# A nanobody against an actinomycete sulfotransferase family protein

The starting design was a 117-residue nanobody that sat against a sulfotransferase family protein from Actinomycetes, mainly through its CDR2 and CDR3 loops.

Target: MTPRPPDFLLLGAPKCGTSALHNALSTHPGLFLSTPKEPKFFLTDGPPPSSGGGPGDVPTWGEHIWRREDYEALFDAAAPDALCGESTVFYLYDRDAQRRIRDLLPAARLVAVLRDPVERAHSNWAHLRGAGLEPEGDFVAALEREKQRIADGWAHFWHYTAQGRYGEQLEHLFSLFPREQVLLLRYRELRDAPAGTADRVCAFLGVGTGVVTGVPRHNVRPDVSGRTSGPTPSERDAALPYFADDVARVEALTSWDLDDWRHRGAP

Starting nanobody: EVQLVESGGGLVQPGGSLTLSCAASGFTFSDYNMAWYRQAPGKKRELVAFIRRTGSGLYMDSVKGRFTISRDNAKNSVYLQMNSLRAEDTAVYYCAAMERVIDGVSWGQGTLVTVSS

Here is the predicted structure of the unmutated complex.
């Protein structure tokens, strides 16, 4: 039995439709995606913390698959010629995870989906509200708590604004990987043209296109956490300053027109 | 509908042992992580032990070496073997099920453990 490391990663961002993309790609016979989804292997060097953090963080850290042998075993069921992958949406944000990926998987193909960072932050907060973990019922107040929570060592999913400052994350990623090893997608594209977006990923990975066109949305991603209403206009206006400089960095790195990420009160 | 039914609680003397059981139904048990939490009077509910769907366990420092969590996927059950019990282990013990903690936790009704001479 030869251990099989992954050939590709969906590495971010959280609340940007990566679960739906993972489910869609899982229907492709040339691809094998791990179960469980988020193994979180690259988030730590060795065992995860067993104490500290915010609400729910210790058992969340307990979900990590951190031994290399256990991580590689996730891919044992793959067909011999299938490409193996996993989806841990926190890898993009974590600079040390990016380095660990480069060290172990220097040839891996990396995929990320990026969303309006205010919408992403709001969806993140609403998710933790719905899980009974976030005690702060006011979105703007929750963003104001983030700096102290980061200082207190709360896990990545609590970092509402920092997770959405993609520009600094991508600058670090491109210092480690050639641009041609990284595919960046817009959440809007995945939302509006899911089959075509899945085909872009398949082409990037070097597997057949036109395969992922027959999967109904509700069968693939009925649990996509974009079900809550978005931020109000005033909530958006209050959140925009956290991202303004970083959006310009994303534009420079992607050549995307991101005026829609700058609009006040009109998410 | 997720249902978790705890049993095995009771009165025990310090130094004694108890085994808690949790019977689960309404979901694909082998796809879920399972845990035991406890809540002492006037305290917040706290994690005691967590067992991954793969069978490996994680323990809080206060119970390491004394408690063992295990699961039996064929019986849809999770267990907590509690040895060398102390007065501070007195609490209502809750079975918990989750795919990921951040997606939410399903709770049982709880079973009382009293450690008293």
């Amino acid at each position: 039995m030869t251990p099989r490391p992954p050939d590709f990663l969906l590495l971010g961002a959280p609340k940007c439709g990566t679960s739906a993309l993972h489910n869609a790609l899982s229907t492709h016979p040339g691809l094998f995606l791990s179960t469980p989804k988020e193994p979180k292997f690259f988030l730590t060097d060795g065992p995860p913390p067993s104490s500290g953090g915010g609400p729910g963080d210790v058992p969340t850290w307990g979900e990590h698959i951190w031994r290399r042998e256990d991580y590689e075993a996730l891919f044992d069921a793959a067909a011999p010629d299938a490409l193996c992958g996993e989806s841990t949406v926190f890898y993009l944000y974590d600079r040390d995870a990016q380095r660990r990926i480069r060290d172990l998987l220097p040839a891996a193909r990396l995929v990320a989906v990026l969303r309006d960072p205010v919408e992403r932050a709001h969806s993140n907060w609403a998710h933790l509200r719905g899980a009974g973990l976030e005690p702060e019922g006011d979105f703007v107040a929750a963003l104001e708590r983030e700096k102290q929570r980061i200082a207190d060592g709360w896990a990545h999913f609590w970092h509402y604004t920092a997770q959405g400052r993609y520009g600094e994350q991508l600058e670090h990623l491109f210092s480690l990987f050639p641009r041609e090893q990284v595919l960046l997608l817009r959440y809007r594209e995945l939302r509006d043209a899911p089959a075509g977006t899945a085909d872009r990923v398949c082409a990037f990975l070097g597997v057949g296109t036109g395969v992922v066109t027959g999967v109904p949305r509700h069968n693939v991603r009925p649990d996509v956490s974009g079900r809550t209403s978005g931020p109000t206009p005033s909530e958006r206006d209050a959140a925009l300053p956290y991202f303004a400089d970083d959006v310009a960095r994303v534009e420079a790195l992607t050549s995307w027109d991101l005026d829609d990420w700058r609009h006040r009160g009109a998410p | 509908e997720v249902q978790l039914v705890e049993s095995g609680g009771g009165l025990v003397q310090p130094g004694g042992s108890l085994t808690l059981s949790c019977a689960a139904s309404g979901f694909t048990f082998s796809d879920y992580n399972m845990a035991w939490y406890r809540q002492a009077p006037g305290k917040k509910r706290e994690l005691v032990a967590f067992i991954r769907r793969t069978g490996s366990g994680l323990y809080m420092d206060s119970v390491k070496g004394r408690f063992t969590i295990s699961r039996d996927n064929a019986k849809n059950s999770v267990y907590l073997q509690m040895n060398s019990l102390r007065a501070e282990d007195t609490a209502v013990y809750y079975c918990a099920a989750m795919e990921r903690v951040i997606d939410g936790v399903s709770w049982g009704q709880g079973t009382l453990v009293t450690v008293s001479s």

All structures and binding outcomes here were computed, and none was measured. Numbering runs sequentially along each chain rather than by an antibody scheme.

The nanobody's Leu47, Phe50, Arg52, Met60 and Val101 gathered around the target's largely helical stretch from Val58 to His64. Its Arg53 and Arg100 reached target Pro36 and Glu38, while its Ile102 and Asp103 met target His127. Each design below mutated the parent, meaning the best nanobody so far, and was compared with it.

## The CDR3 and CDR2 contacts

The first design was Phe50→Asp/Ile102→Leu. Phe50 had rested on target Pro59, Gly62 and Glu63, and Ile102 on target Leu128, Leu133 and Phe157, with a backbone hydrogen bond to His127. The pair was predicted to strongly disfavor complex formation and was discarded. No reliable pose emerged, and either mutation could have been responsible.

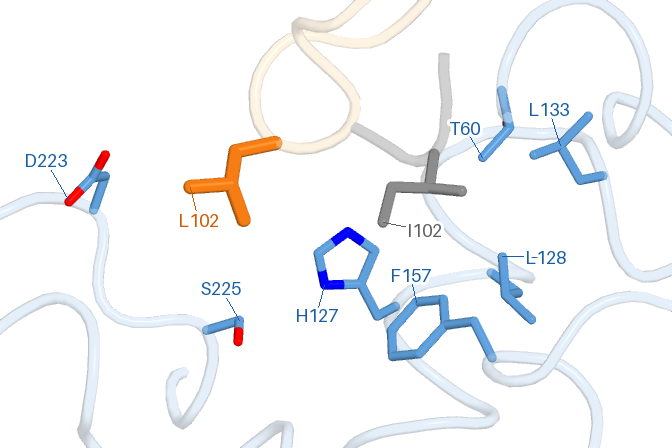
Ile102→Leu overlaid on the parent's pose, with the old side chain gray, the new one orange, and target residues including His127, Leu128 and Phe157 blue. The close-ups each come from a single predicted structure, whose polar contacts are dashed; some don't hold up in repeat predictions, and the text doesn't count them.

Arg100→Ser/Val105→Pro replaced an arginine salt-bridged to target Glu38 and a valine with no consistent target contact. It probably impaired binding severely, by the prediction, so the parent stayed. The nanobody could not be placed with confidence, leaving the lost bridge and a proline-constrained backbone as possible causes.

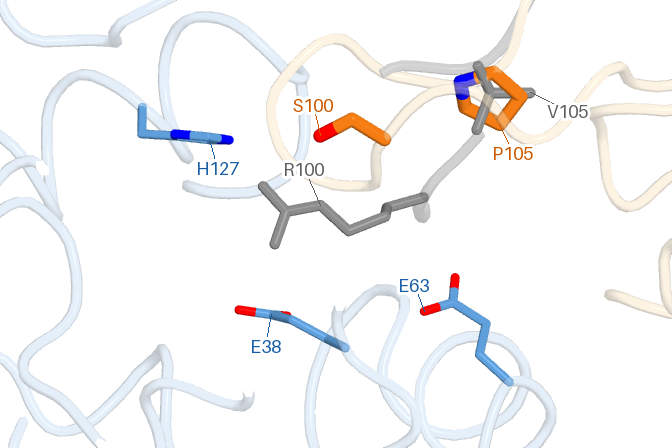
Arg100→Ser/Val105→Pro overlaid on the parent's pose, with target Glu38, Glu63 and His127.

Phe50→Leu/Leu58→Ile changed the ring over target Pro59 and a leucine that grazed target Ser50, Val58 and Gly62. The computed outcome for engagement was a loss, and neither mutation was kept. There was no trustworthy pose to explain it.

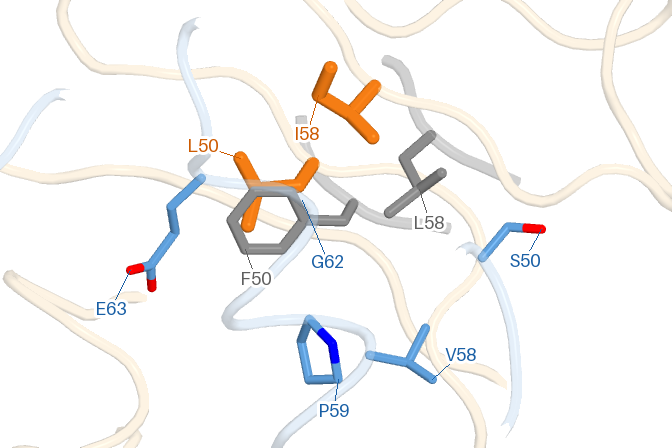
Phe50→Leu/Leu58→Ile beside target Ser50, Val58, Pro59, Gly62 and Glu63.

Ile102→Leu then came alone, at the patch formed by target Leu128, Leu133 and Phe157. It left the predicted hold far looser and was dropped. No dependable pose resulted, but moving a single branch had sufficed, suggesting that the patch or the loop needed isoleucine's particular shape.

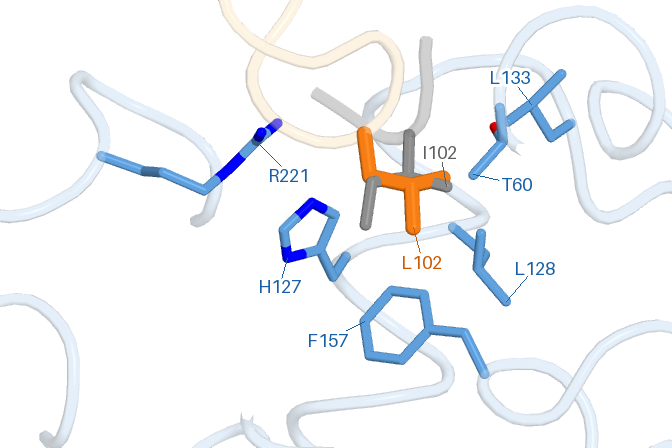
Ile102→Leu among target His127, Leu128, Leu133 and Phe157.

In Arg53→Val/Thr54→Val, the arginine had lain against target Pro36, and the threonine had lacked a steady partner. The modelled interaction was strengthened, and this design became the parent. Val53 kept the proline contact, while Val54 reached target Ile65 and Leu74. Added hydrophobic packing plausibly helped, although neither mutation was tested alone.

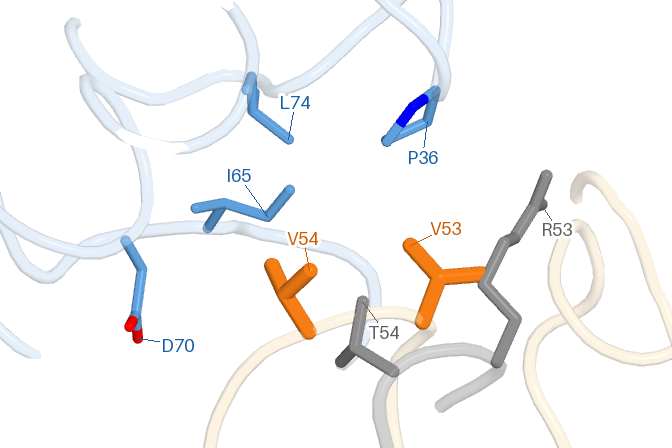
Arg53→Val/Thr54→Val with target Pro36, Ile65, Asp70 and Leu74.

## Around the target's Glu63

Val53→Tyr/Val101→Thr altered the contact with target Pro36 and a valine that touched target Gly56 and Pro59, its backbone hydrogen-bonded to Glu63. Relative to the parent, it seemed in the model to disfavor complex formation heavily, and was set aside. Without a credible pose, tyrosine's bulk and threonine's polarity remained only guesses at the cause.

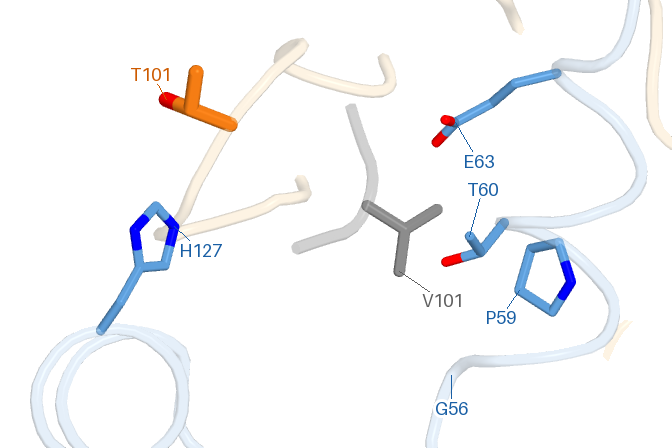
Val101→Thr overlaid on the parent's pose, near target Gly56, Pro59, Thr60 and Glu63.

Arg52→Ser/Arg100→Thr replaced two arginines. Arg52 had touched target Gly62 and Glu63 and hydrogen-bonded to the His64 backbone; Arg100 had paired with target Glu38 but sat near the like-charged Lys37. Predicted binding improved greatly, making this the parent.

Ser52 only brushed target Gly62, and Thr100 settled against target Glu63. The nanobody's Leu47 and Leu58 gained packing on target Val58 and Ser50, respectively, and its Val54 traded target Leu74 for Asp70. Shorter side chains and less repulsion may together have allowed better seating. The salt bridge was evidently dispensable in this combination.

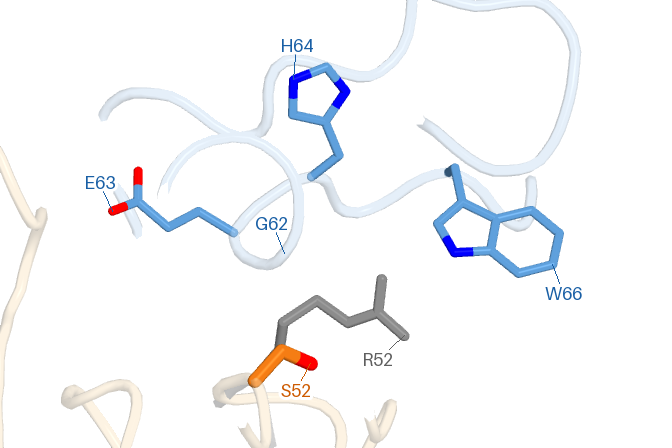
Arg52→Ser beside target Gly62, Glu63, His64 and Trp66.

Val53→Ile/Ser56→Pro changed the valine on target Pro36 and a serine skimming target Trp66. The predicted result for engagement was a large loss, so the parent stood. Ile53 still met target Pro36, and Pro56 grazed target Arg67. These contacts explained little, though proline may have strained CDR2.

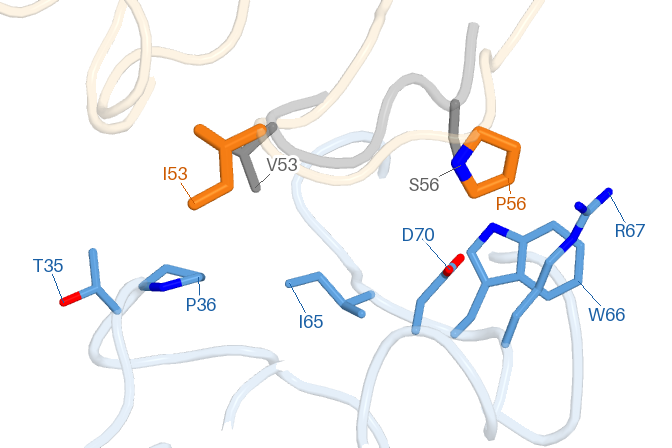
Val53→Ile/Ser56→Pro with target Pro36, Trp66 and Arg67.

Glu99→Asp shortened a CDR3 residue in marginal contact with target Glu63. It left the computed hold much looser and was rejected, with no reliable pose. So faint a contact did not account for this; perhaps Glu99 supported the loop's shape.

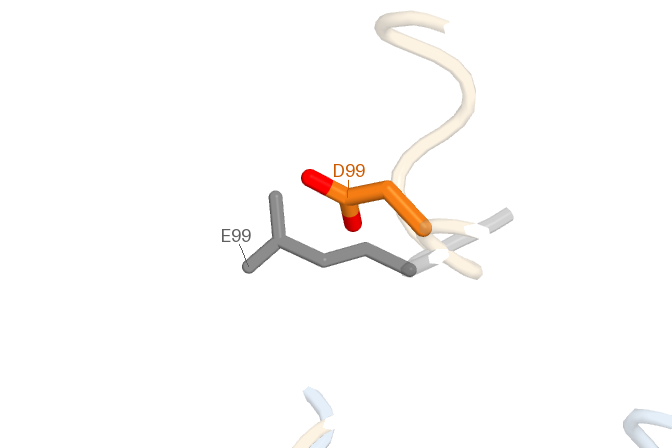
Glu99→Asp overlaid on the parent's pose, with no target residue near enough to draw.

Ser52→Asn lengthened the serine that brushed target Gly62. The predicted interaction was strengthened, and the mutation was carried forward. Asn52 packed against target Glu63 and hydrogen-bonded to the His64 backbone, while the nanobody's Lys64 gained a hydrogen bond to target Ser50. Asparagine apparently offered the reach that serine lacked, without arginine's bulk or charge.

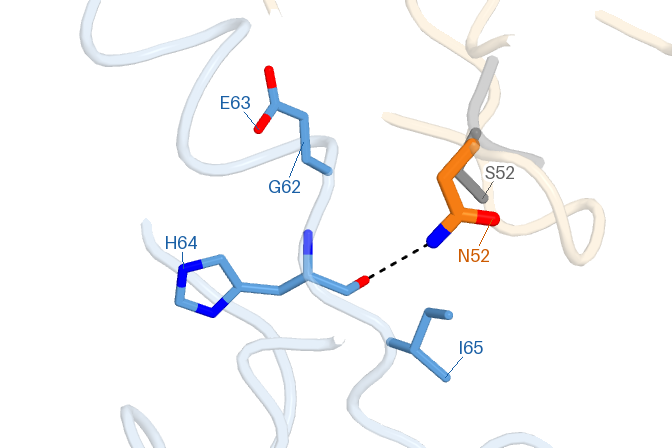
Ser52→Asn beside target Gly62, Glu63, His64 and Ile65.

Asn33→Lys put a positive charge in CDR1, where asparagine had lightly touched target Glu63. It was predicted to disfavor complex formation sharply and was not retained. Lys33 lay against that glutamate without forming a salt bridge. The nanobody's Leu58 and Val101 gained packing, but its Thr100 lost target Glu63 and its Lys64 lost target Ser50. Lysine may have crowded an already occupied site.

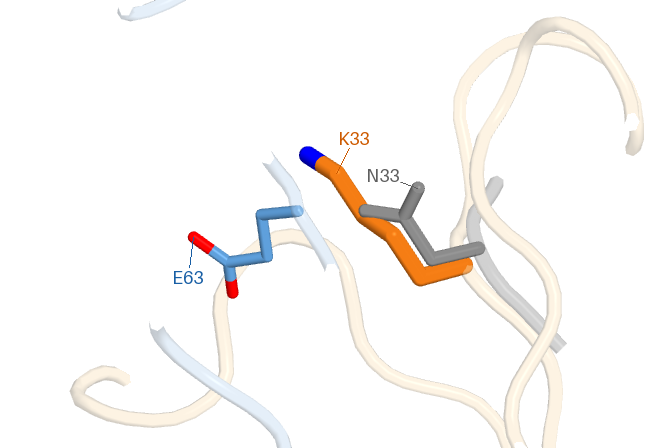
Asn33→Lys next to target Glu63.

## The CDR2 face and its neighbors

Val53→Leu/Ser56→Tyr enlarged the valine on target Pro36 and the serine just reaching target Trp66 and Asp70. It probably made little difference to predicted binding, and the parent remained. Leu53 kept its proline contact, and Tyr56 leaned on target Trp66. The nanobody's Asn52 exchanged packing on target Glu63 for a hydrogen bond to the Gly62 backbone, and its Lys64 let go of target Ser50. Gains and losses may have cancelled.

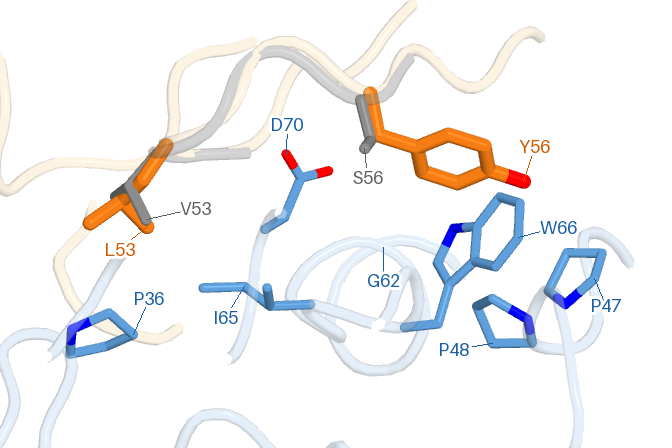
Val53→Leu/Ser56→Tyr with target Pro36, Trp66 and Asp70.

Val54→Phe/Asp103→Leu replaced a valine against target Ile65 and Asp70 and an aspartate hydrogen-bonded to target His127. Modelled engagement suffered a large loss, and the pair was dropped. Phe54 added target Ala73 and Leu74 to its contacts, but Leu103 scarcely reached the histidine, and the nanobody's Asn52 slipped off target Glu63. The lost hydrogen bond or a shift forced by the ring could have outweighed the extra packing.

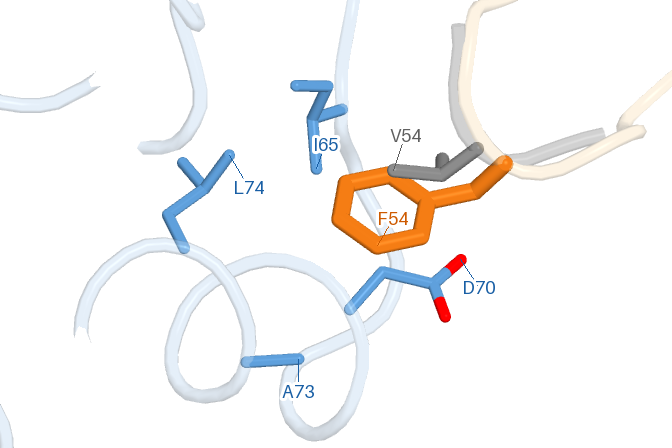
Val54→Phe among target Ile65, Asp70, Ala73 and Leu74.

Phe50→Leu/Val53→Ile revisited the ring on target Pro59, Gly62 and Glu63 and the valine on target Pro36. It left the expected hold about as it was, so the parent was retained. Both positions kept their partners except target Glu63, which the nanobody's Asn33 picked up, while its Leu58 gained target Gly62. Leucine thus seemed adequate at position 50. The earlier Phe50→Leu/Leu58→Ile loss might have reflected Ile58 or the different parent.

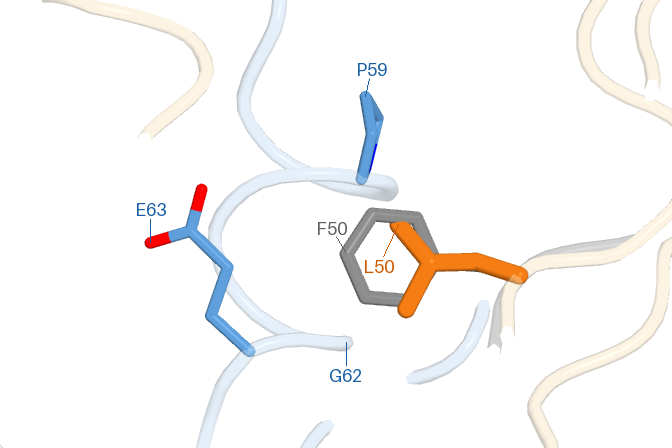
Phe50→Leu against target Pro59, Gly62 and Glu63.

Phe50→Pro/Leu58→His changed that same ring and the leucine resting on target Ser50. The computed interaction was greatly weakened, and the design was discarded. Pro50 and His58 made only glancing contact with target Gly62 and Pro48, respectively. The nanobody's Asn33 gained target Glu63, but its Lys64 lost target Ser50. Reduced packing at the mutated positions was a likely cause.

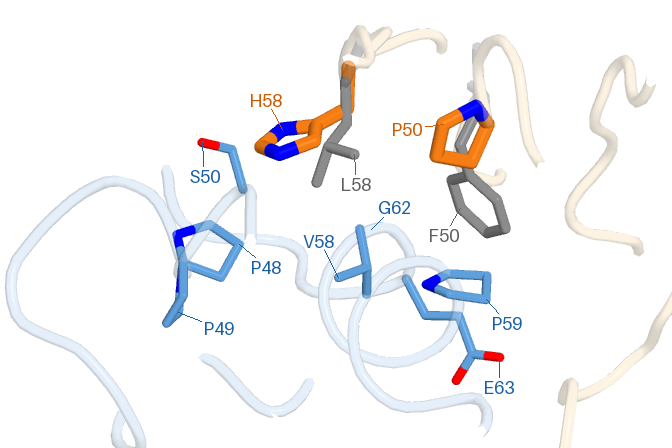
Phe50→Pro/Leu58→His with target Pro48, Ser50, Pro59 and Gly62.

Asn33→Phe/Ser56→His placed rings where asparagine had grazed target Glu63 and serine had grazed target Trp66 and Asp70. The pair appeared to disfavor complex formation in the prediction and was not adopted. Phe33 packed against target Glu63, His56 hydrogen-bonded to target Arg67 and Asp70, and the nanobody's Val101 gained target Thr60. However, its Asn52 and Thr100 both lost the glutamate, again suggesting crowding from position 33, although the two mutations were not separated.

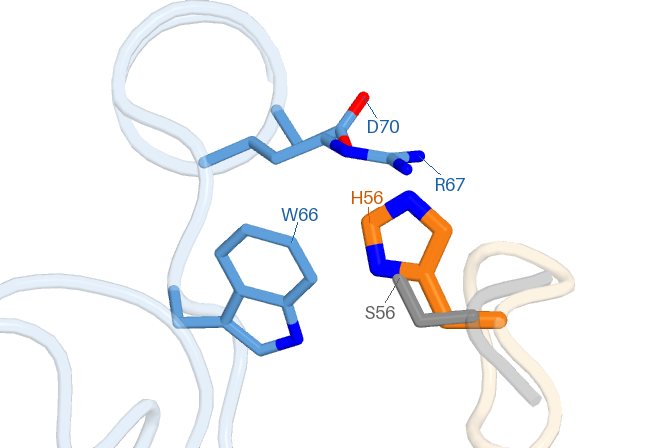
Ser56→His beside target Trp66, Arg67 and Asp70.

## The whole interface

The best design carried Arg52→Asn/Arg53→Val/Thr54→Val/Arg100→Thr. It was predicted to bind far better than the start, with a confidently modelled interface.

Final nanobody: EVQLVESGGGLVQPGGSLTLSCAASGFTFSDYNMAWYRQAPGKKRELVAFINVVGSGLYMDSVKGRFTISRDNAKNSVYLQMNSLRAEDTAVYYCAAMETVIDGVSWGQGTLVTVSS

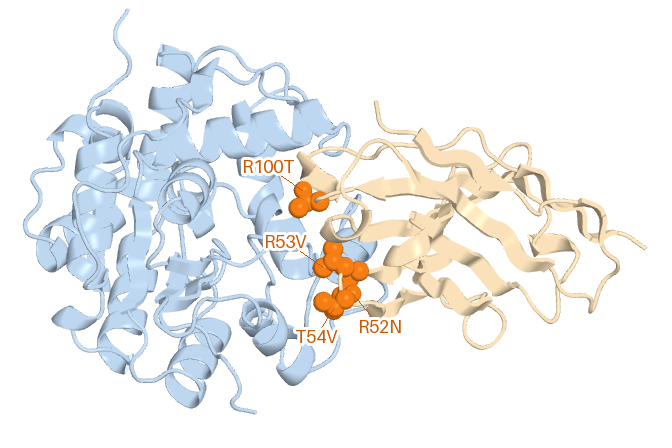
The final complex, with the target pale blue, the nanobody pale orange, and side chains that differ from the start as orange spheres.

The predictions favored a binder fitted closely around the target's Pro59 to Glu63 helix. That meant a sizeable hydrophobic residue at nanobody position 50 (phenylalanine, though leucine could serve), Val101 on target Pro59, compact Thr100 on target Glu63, and Asn52 bonding to the target's His64 backbone. Aliphatic residues suited the flanks, with Val53 on target Pro36, Val54 on target Ile65 and Leu58 on target Ser50. Near target His127 and Phe157, the predictions favored isoleucine over leucine at position 102 and, less certainly, a hydrogen-bonding aspartate at 103.

They argued against shortening the nanobody's Glu99 or enlarging its Asn33. Every design that introduced proline also fared badly, though always alongside another mutation. New contacts did not by themselves improve predicted binding, particularly when Asn52 or Thr100 lost its place against the target's Glu63.